# Reading a nanobody interface on a nuclease domain-containing protein

The surface our nanobody covers is mostly loop, with charged side chains beside exposed backbone. It belongs to a nuclease domain-containing protein from Alphaproteobacteria. Every structure and outcome here is computed, and nothing comes from a binding experiment.

Target sequence: MNAFFKTPMFVSKKLRDFAKGQDCQMRSEWCNGNSETTVLCHSRRRTGTGMAQKPHDFWGYHGCSSCHAHEDKIEDRELFDAVRRTQWAVYQHFGTLTP

Starting nanobody: QVQLQESGGGLVQAGGSLRLSCAASGNTSDIYVMGWYRQAPGKEREFVAGIAKRGVTNYADSVKGRFTISRDNAKNTVYLQMNSLKPEDTAVYYCAVMARDPSVYSDDYRYWGQGTQVTVSS

Co-folded model of the target and the binder:
Amino acid sequence: MNAFFKTPMFVSKKLRDFAKGQDCQMRSEWCNGNSETTVLCHSRRRTGTGMAQKPHDFWGYHGCSSCHAHEDKIEDRELFDAVRRTQWAVYQHFGTLTP
Amino acid sequence: QVQLQESGGGLVQAGGSLRLSCAASGNTSDIYVMGWYRQAPGKEREFVAGIAKRGVTNYADSVKGRFTISRDNAKNTVYLQMNSLKPEDTAVYYCAVMARDPSVYSDDYRYWGQGTQVTVSS
Repeated sequence: MNAFFKTPMFVSKKLRDFAKGQDCQMRSEWCNGNSETTVLCHSRRRTGTGMAQKPHDFWGYHGCSSCHAHEDKIEDRELFDAVRRTQWAVYQHFGTLTP
Repeated sequence: QVQLQESGGGLVQAGGSLRLSCAASGNTSDIYVMGWYRQAPGKEREFVAGIAKRGVTNYADSVKGRFTISRDNAKNTVYLQMNSLKPEDTAVYYCAVMARDPSVYSDDYRYWGQGTQVTVSS
């Protein structure tokens, strides 16, 4: 295949669509409890991506609008837990990750 | 274990107001969101309003401007002030809380109240 100077981003419509309507996995003190606002959120913190590049979708987390808006107040441990919980929900739903 | 006690439902004429209350008891330290859902006959349960521990609120579009959610963290109690009620607001209203369960992958503990009937006559 093509030799590129950077790793291609993993982008998955399935993962983004699945996030809609799911419970928020950040579960912060700002969580609004409205699963209708949940989207696949991306954080640049320690996800292996550069400044101008969004992380792979499999590093995303299911975040309600309020948790996403307050992500700057979330500790790294809490972000890791959100990603971990999200990956488990994804695995339970799909069994595998595919684009 | 969390127990929820709802109150405040009833019959009211269109344009009227009601205030719902829900007190949480038991192991309440892990509760991070409290809120209200409703279910009309033959319909799925829908989100009405939620309030974060830090006080950030969210409302379904159908109730914005008419309903106000608030909470008293010291009493572990959530309130829903419902104004300008319409017949389409008729439903059983459920108090809901979400609490963390650090021992399980990806799951919350969700606790539901028994529901309180709100009936809005035209």

Numbering runs sequentially along each chain, without an antibody numbering scheme. At the start, the binder's CDR1, CDR2 and framework lie along the target loop from R27 to N34, while CDR3 meets target D23 and R27. Mutations are always in the binder. Each mutant is built on the incumbent, the best design so far, and compared with it.

## 1. V56Q+R100Y

What does V56Q+R100Y do to the strength of the complex?

Prediction: It weakens it. In CDR2, V56 only grazes target W30, S66 and H70, while R100 in CDR3 hydrogen-bonds to the backbone of target R27. Tyrosine may be unable to reproduce that bond, but the mutant has no reliable pose, and either mutation could be responsible. We keep the starting design.

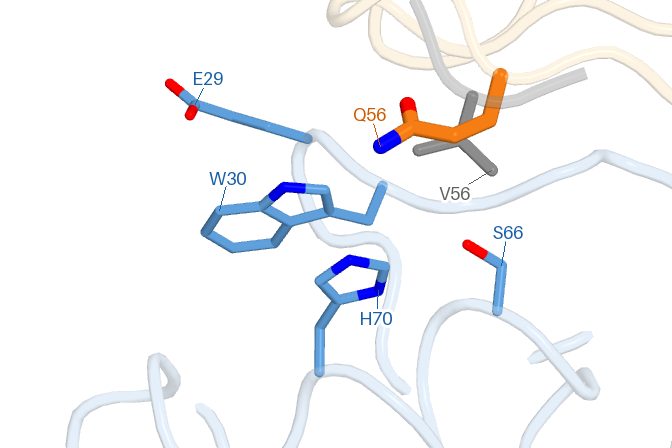
V56Q near target E29, W30, S66 and H70, with the old side chain gray, the new one orange and target residues blue. The close-ups each come from a single predicted structure, whose polar contacts are dashed; the text follows the consensus of the predictions, so the two can differ.

## 2. N58L+D108L

Does N58L+D108L damage the interface?

Prediction: Yes, binding likely suffers. N58 in CDR2 lies against target N32 and N34, hydrogen-bonding to the latter. D108 in CDR3 forms a salt bridge with target R27, though it also sits near the like charge of target D23. Leucine can supply neither polar interaction, a plausible reason why this mutant cannot be placed with confidence. Both mutations are dropped.

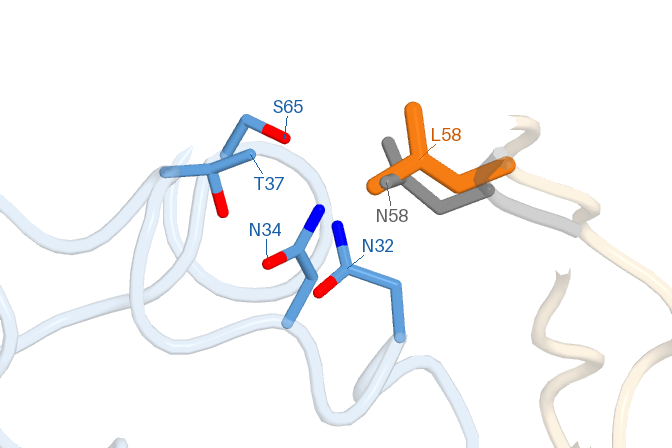
N58L with target N32, N34, T37 and S65.

## 3. Y32K+Y105W

For Y32K+Y105W, which way does binding move?

Prediction: Downward. Y32 in CDR1 rests its ring on target R27 and C31, whereas Y105 in CDR3 just brushes target R84. Lysine would remove the ring and bring a positive charge toward an arginine. The pose is uncertain, however, and the tryptophan may contribute. The incumbent stays.

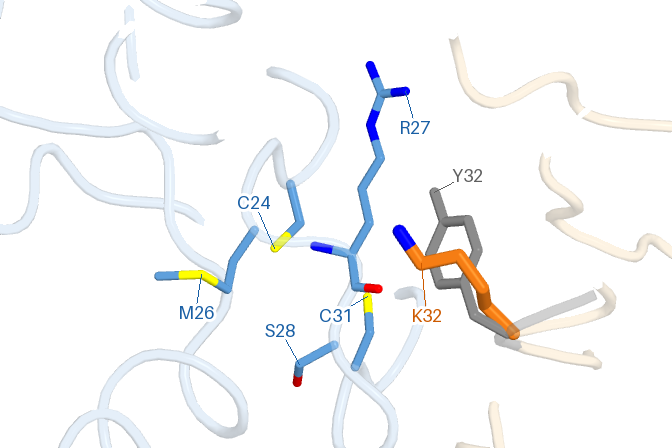
Y32K, laid onto the earlier design's pose, with target C24, M26, R27, S28 and C31.

## 4. Y32F+I51F

Does Y32F+I51F improve binding?

Prediction: No, it makes binding worse. Phenylalanine keeps the ring that binder Y32 sets against target R27 and C31, shedding only the hydroxyl. I51 in CDR2 hardly reaches target C31 and N32, and a ring there could crowd the binder's own structure. Without a trustworthy pose we cannot separate these effects, and neither mutation is kept.

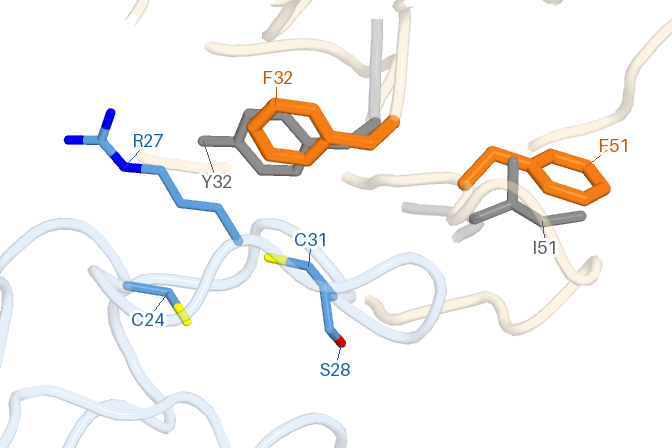
Y32F+I51F with target C24, R27, S28 and C31.

## 5. Y32H+S106N

How would you characterise the outcome of Y32H+S106N?

Prediction: Impaired binding. Histidine offers target R27 and C31 a smaller, more polar ring than tyrosine. Asparagine enlarges S106, a CDR3 residue at the fringe of target R27. Either could disturb the fit around that arginine, but no dependable pose emerges to show us. The starting design remains the incumbent.

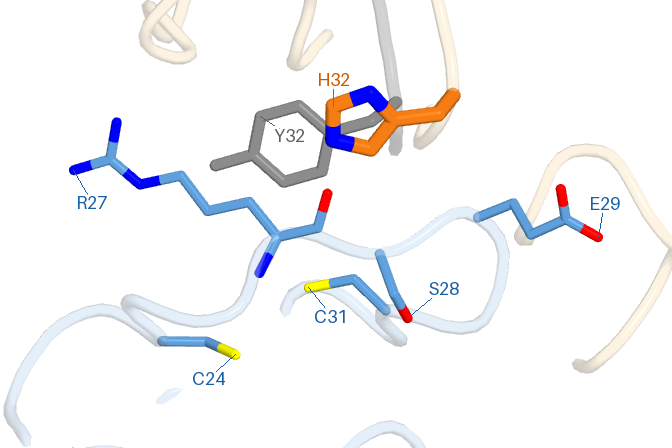
Y32H with target C24, R27, S28, E29 and C31.

## 6. N58S

Would N58S tighten or loosen the grip on the target?

Prediction: Tighten it, by a large margin. Like asparagine, serine at this CDR2 position lies against target N32 and N34 and hydrogen-bonds to N34. Elsewhere, framework Y37 loses its hydrogen bond to the backbone of target G33, so the contacts alone do not explain the gain. Perhaps a shorter polar side chain lets the surfaces settle together more comfortably. This mutant becomes the incumbent.

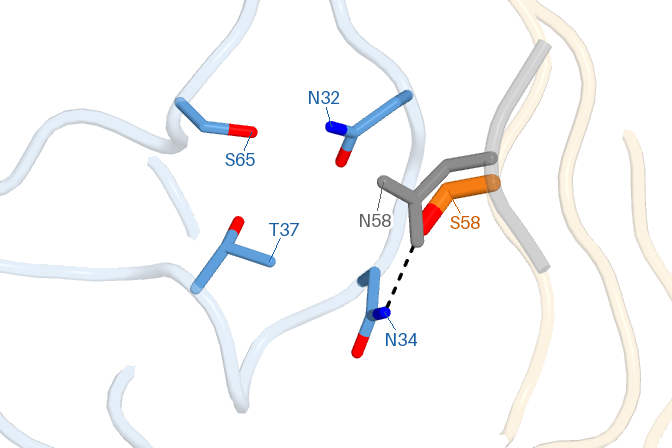
N58S with target N32, N34, T37 and S65.

## 7. V33L+R100F

What does V33L+R100F do to the strength of the complex?

Prediction: It weakens it greatly. V33 in CDR1 fits against target N32 and G33, where a longer leucine may lack room. Phenylalanine at binder position 100 has no side-chain donor for the backbone of target R27. The pose is again unreliable. Both aromatic replacements of R100 have come with a second mutation, so its importance remains an inference. We discard the pair.

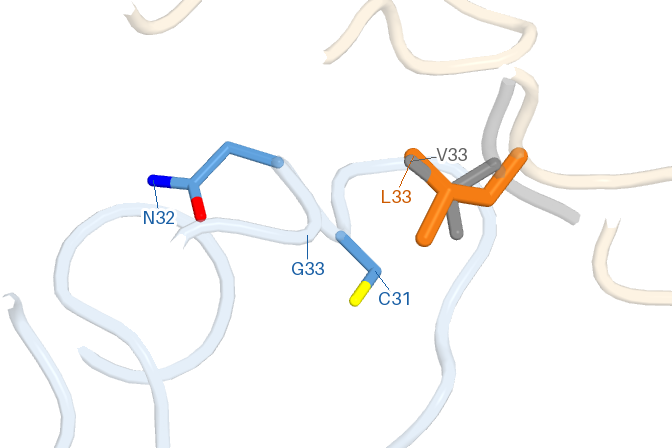
V33L with target C31, N32 and G33.

## 8. M98K+D108P

Does M98K+D108P harm the interface?

Prediction: No, it likely benefits binding. M98 in CDR3 has no lasting target contact, whereas lysine there forms a salt bridge with target D23. Proline at 108 gives up the salt bridge to target R27 but still rests against it, and may stiffen CDR3.

Other contacts appear too: binder V56 meets target W30, and binder V104 touches target D81 and hydrogen-bonds through its backbone to target R85. We cannot divide the credit from this mutant, and both mutations go forward.

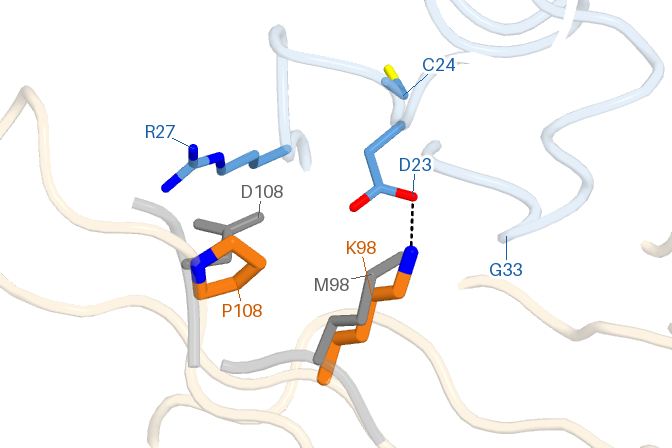
M98K+D108P with target D23, C24, R27 and G33.

## 9. Y32F+I51V

In which direction does Y32F+I51V shift binding?

Prediction: There is no clear shift. Binder F32 covers target R27 and C31 as tyrosine does, and V51, like isoleucine, only skims target C31 and N32. The tyrosine hydroxyl therefore seems dispensable. That casts suspicion on I51F in mutant 4, although the background has since changed. The incumbent is retained.

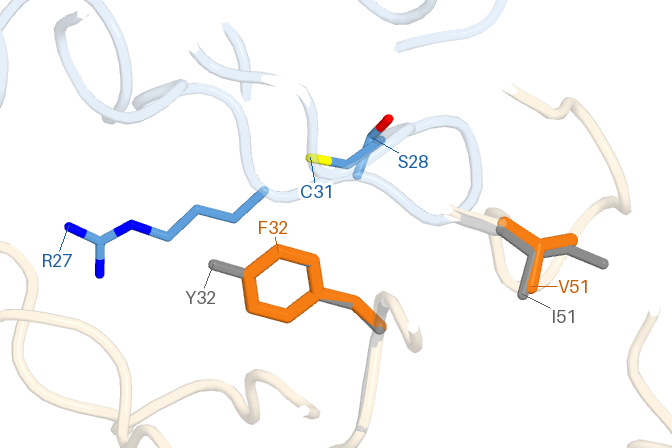
Y32F+I51V with target R27, S28 and C31.

## 10. A52H+S106T

Does A52H+S106T improve binding?

Prediction: No, it makes binding much worse. A52 in CDR2 tucks its methyl group against target W30 and C31, and the backbone of binder S106 now hydrogen-bonds to target R27. Histidine may be too bulky for the first site, and branched threonine could disturb the second. With no credible pose, both explanations stay open. Neither mutation is adopted.

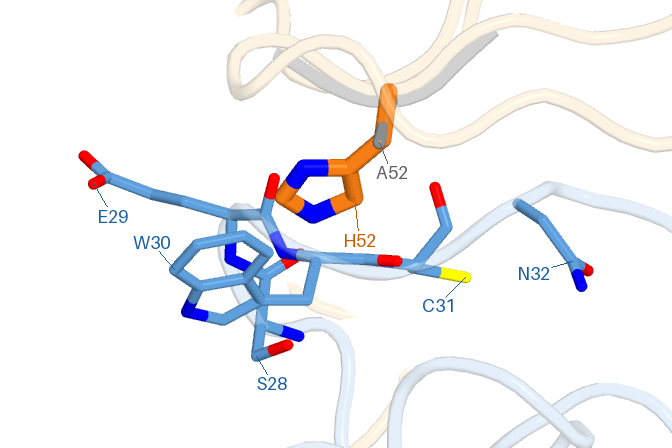
A52H, laid onto the earlier design's pose, with target S28, E29, W30, C31 and N32.

## 11. Y32W+V56E

How would you describe the effect of Y32W+V56E?

Prediction: Binding is impaired. Binder W32 keeps the contact with target R27 but loses target C31. E56 retains valine's contact with target W30 and adds a hydrogen bond to target H70, while binder D107 gains a salt bridge with target R27.

Against that, binder V33 leaves target G33, and binder V104 loses its contacts with target D81 and R85. The new polar interactions apparently fail to repay the lost fit, so the incumbent stands.

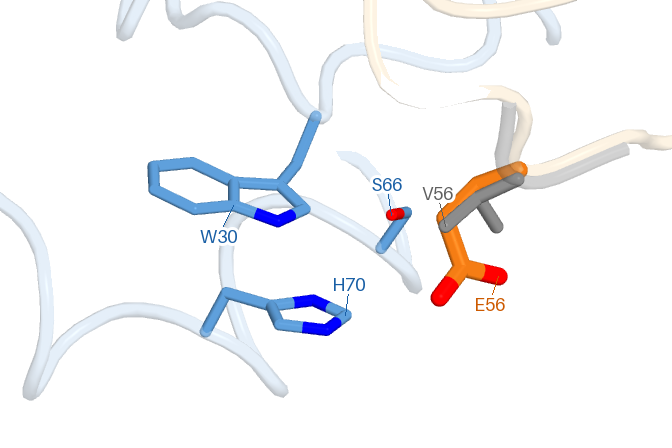
V56E with target W30, S66 and H70.

## 12. D101T+Y109K

Would D101T+Y109K tighten or loosen the grip?

Prediction: Tighten it. Neither CDR3 position holds a steady contact with the target, before or after, so contacts offer no explanation. Removing an aspartate and adding a lysine makes the binder more positive and could alter the loop's preferred shape, but a causal role for either effect is conjecture. The pair is carried forward in the new incumbent.

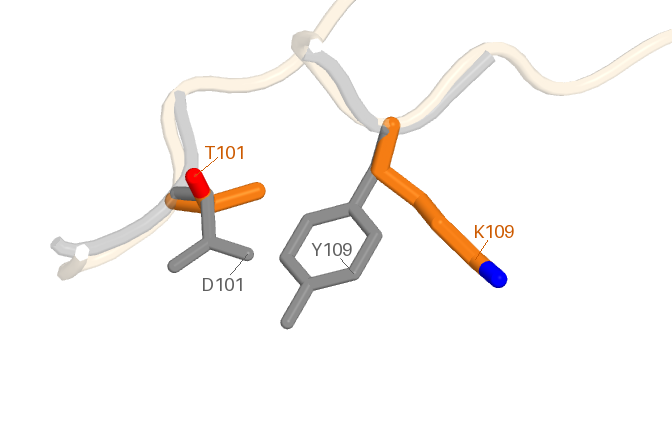
D101T+Y109K, with no target residue close enough to be drawn.

## 13. A52K+V104Y

What does A52K+V104Y do to the strength of the complex?

Prediction: It weakens it severely. Lysine puts a long, charged chain where binder A52 nestles against target W30 and C31. Tyrosine enlarges V104, which lies on the target helix at D81 and R84 and makes a backbone hydrogen bond to target R85. Crowding is plausible at either site, though the mutant's placement is too uncertain to tell. We keep the incumbent.

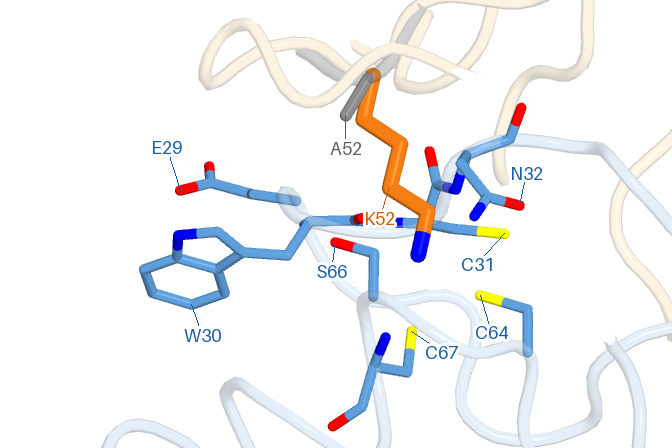
A52K, laid onto the earlier design's pose, with target E29, W30, C31, N32, C64, S66 and C67.

## 14. D107M+P108W

Does D107M+P108W damage the interface?

Prediction: Yes, binding likely suffers badly. Binder position 107 stays at the edge of target R27. W108 reaches target D23 as well as R27, and binder S106 gains a contact with target R85. Yet binder V104 loses its hold on target D81, R84 and R85. Exchanging proline for a bulky ring may reshape CDR3, though D107M could share the blame. Both are set aside.

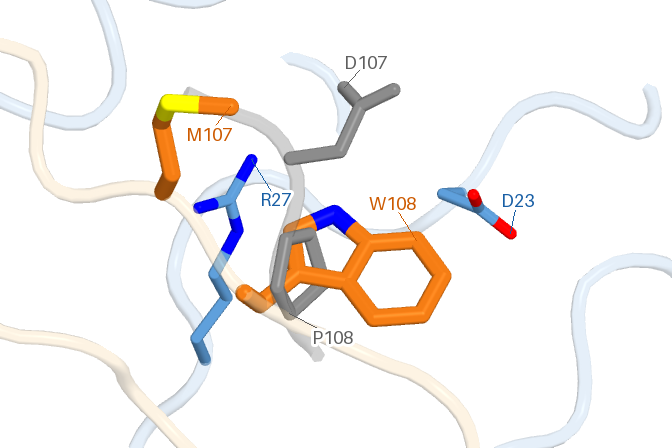
D107M+P108W with target D23 and R27.

## 15. A52N

For A52N, which way does binding move?

Prediction: Downward. Asparagine preserves alanine's contacts with target W30 and C31 and adds hydrogen bonds to the backbone of target E29, W30 and C31. But neighbouring binder K53 loses its packing and its backbone-to-backbone hydrogen bond with target E29, and binder V33 parts from target N32.

This single mutation suggests that extra bulk at 52 displaces its neighbours, which also fits the histidine and lysine mutants. Alanine stays.

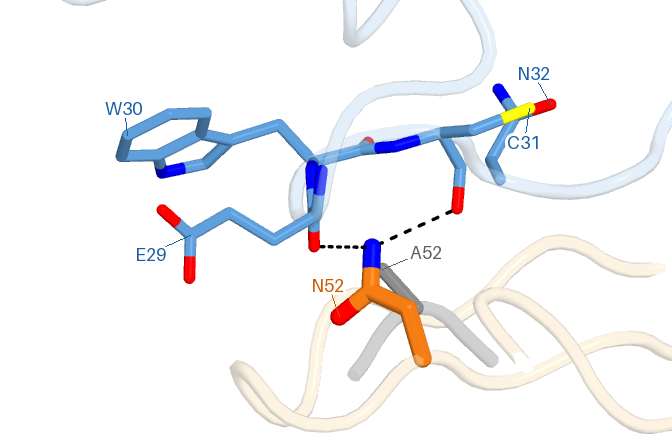
A52N with target E29, W30, C31 and N32.

## 16. K98M

Does K98M improve binding?

Prediction: No, it makes binding worse. Restoring methionine removes the salt bridge to target D23 and leaves binder position 98 without a steady partner. The two side chains are of similar length, which points to charge as the useful feature. This reversal isolates a contribution from one half of mutant 8, and we keep the lysine.

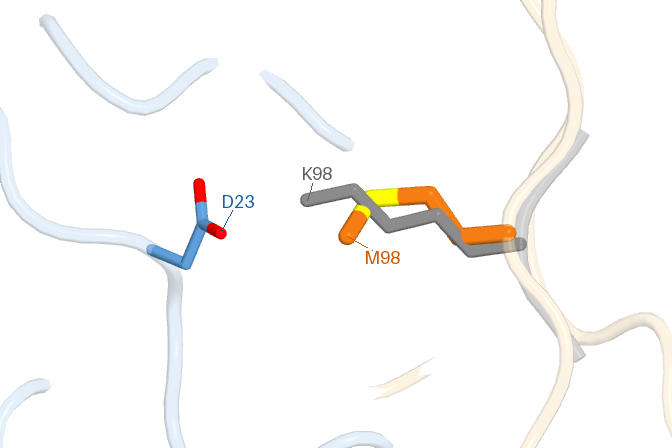
K98M with target D23.

## 17. G50L+P108F

How would you characterise the outcome of G50L+P108F?

Prediction: Strongly impaired binding. G50 in CDR2 scarcely meets target N32, while leucine there presses on target G33. F108 adds target D23 to proline's contact with target R27. Binder K98 gains a hydrogen bond to the backbone of target G33, V104 a backbone bond to target R84, and S106 a contact with target R85.

Meanwhile binder V33, V56 and V104 lose target N32, S66 and D81, respectively. Added bulk seems to rearrange the interface, though we cannot say which mutation matters more. The incumbent holds.

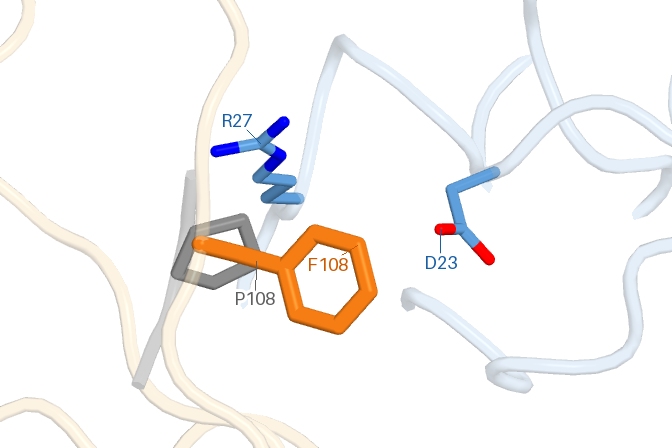
P108F with target D23 and R27.

## What this target wants

The best design is mutant 12, which carries N58S+M98K+D101T+D108P+Y109K. Its modelled interface is confident, and it is predicted to bind far better than the starting nanobody.

Final sequence: QVQLQESGGGLVQAGGSLRLSCAASGNTSDIYVMGWYRQAPGKEREFVAGIAKRGVTSYADSVKGRFTISRDNAKNTVYLQMNSLKPEDTAVYYCAVKARTPSVYSDPKRYWGQGTQVTVSS

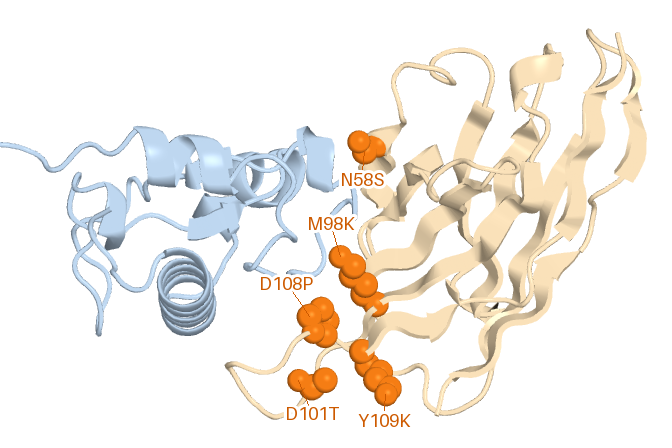
The whole final complex, with the target pale blue, the binder pale orange and side chains that differ from the start as orange spheres.

Along the target loop, the predictions favor a close fit: tyrosine or phenylalanine at binder position 32 against target R27 and C31, alanine at 52 against target W30 and C31, and serine at 58 bonding to target N34. Binder V33 and F47 cover target N32 to N34 between them. Binder K53 and R54 hold target E29 through backbone hydrogen bonds, with R54 adding a salt bridge.

In CDR3, they favor positive charge facing target D23, supplied by K98 and R110. Binder R100, S106 and P108 surround target R27, while V104 and Y105 rest on the target helix from D81 to W88. T101 and K109 are favored as a pair, for reasons the contacts do not reveal.

The predictions argue against enlarging binder position 52 or removing the charge at 98. Less directly, since the mutations came in pairs, they discourage aromatic rings at 100 and 108 and added bulk at 33, 50, 51 and 104. Above all, they disfavor new contacts that come at the expense of the existing fit.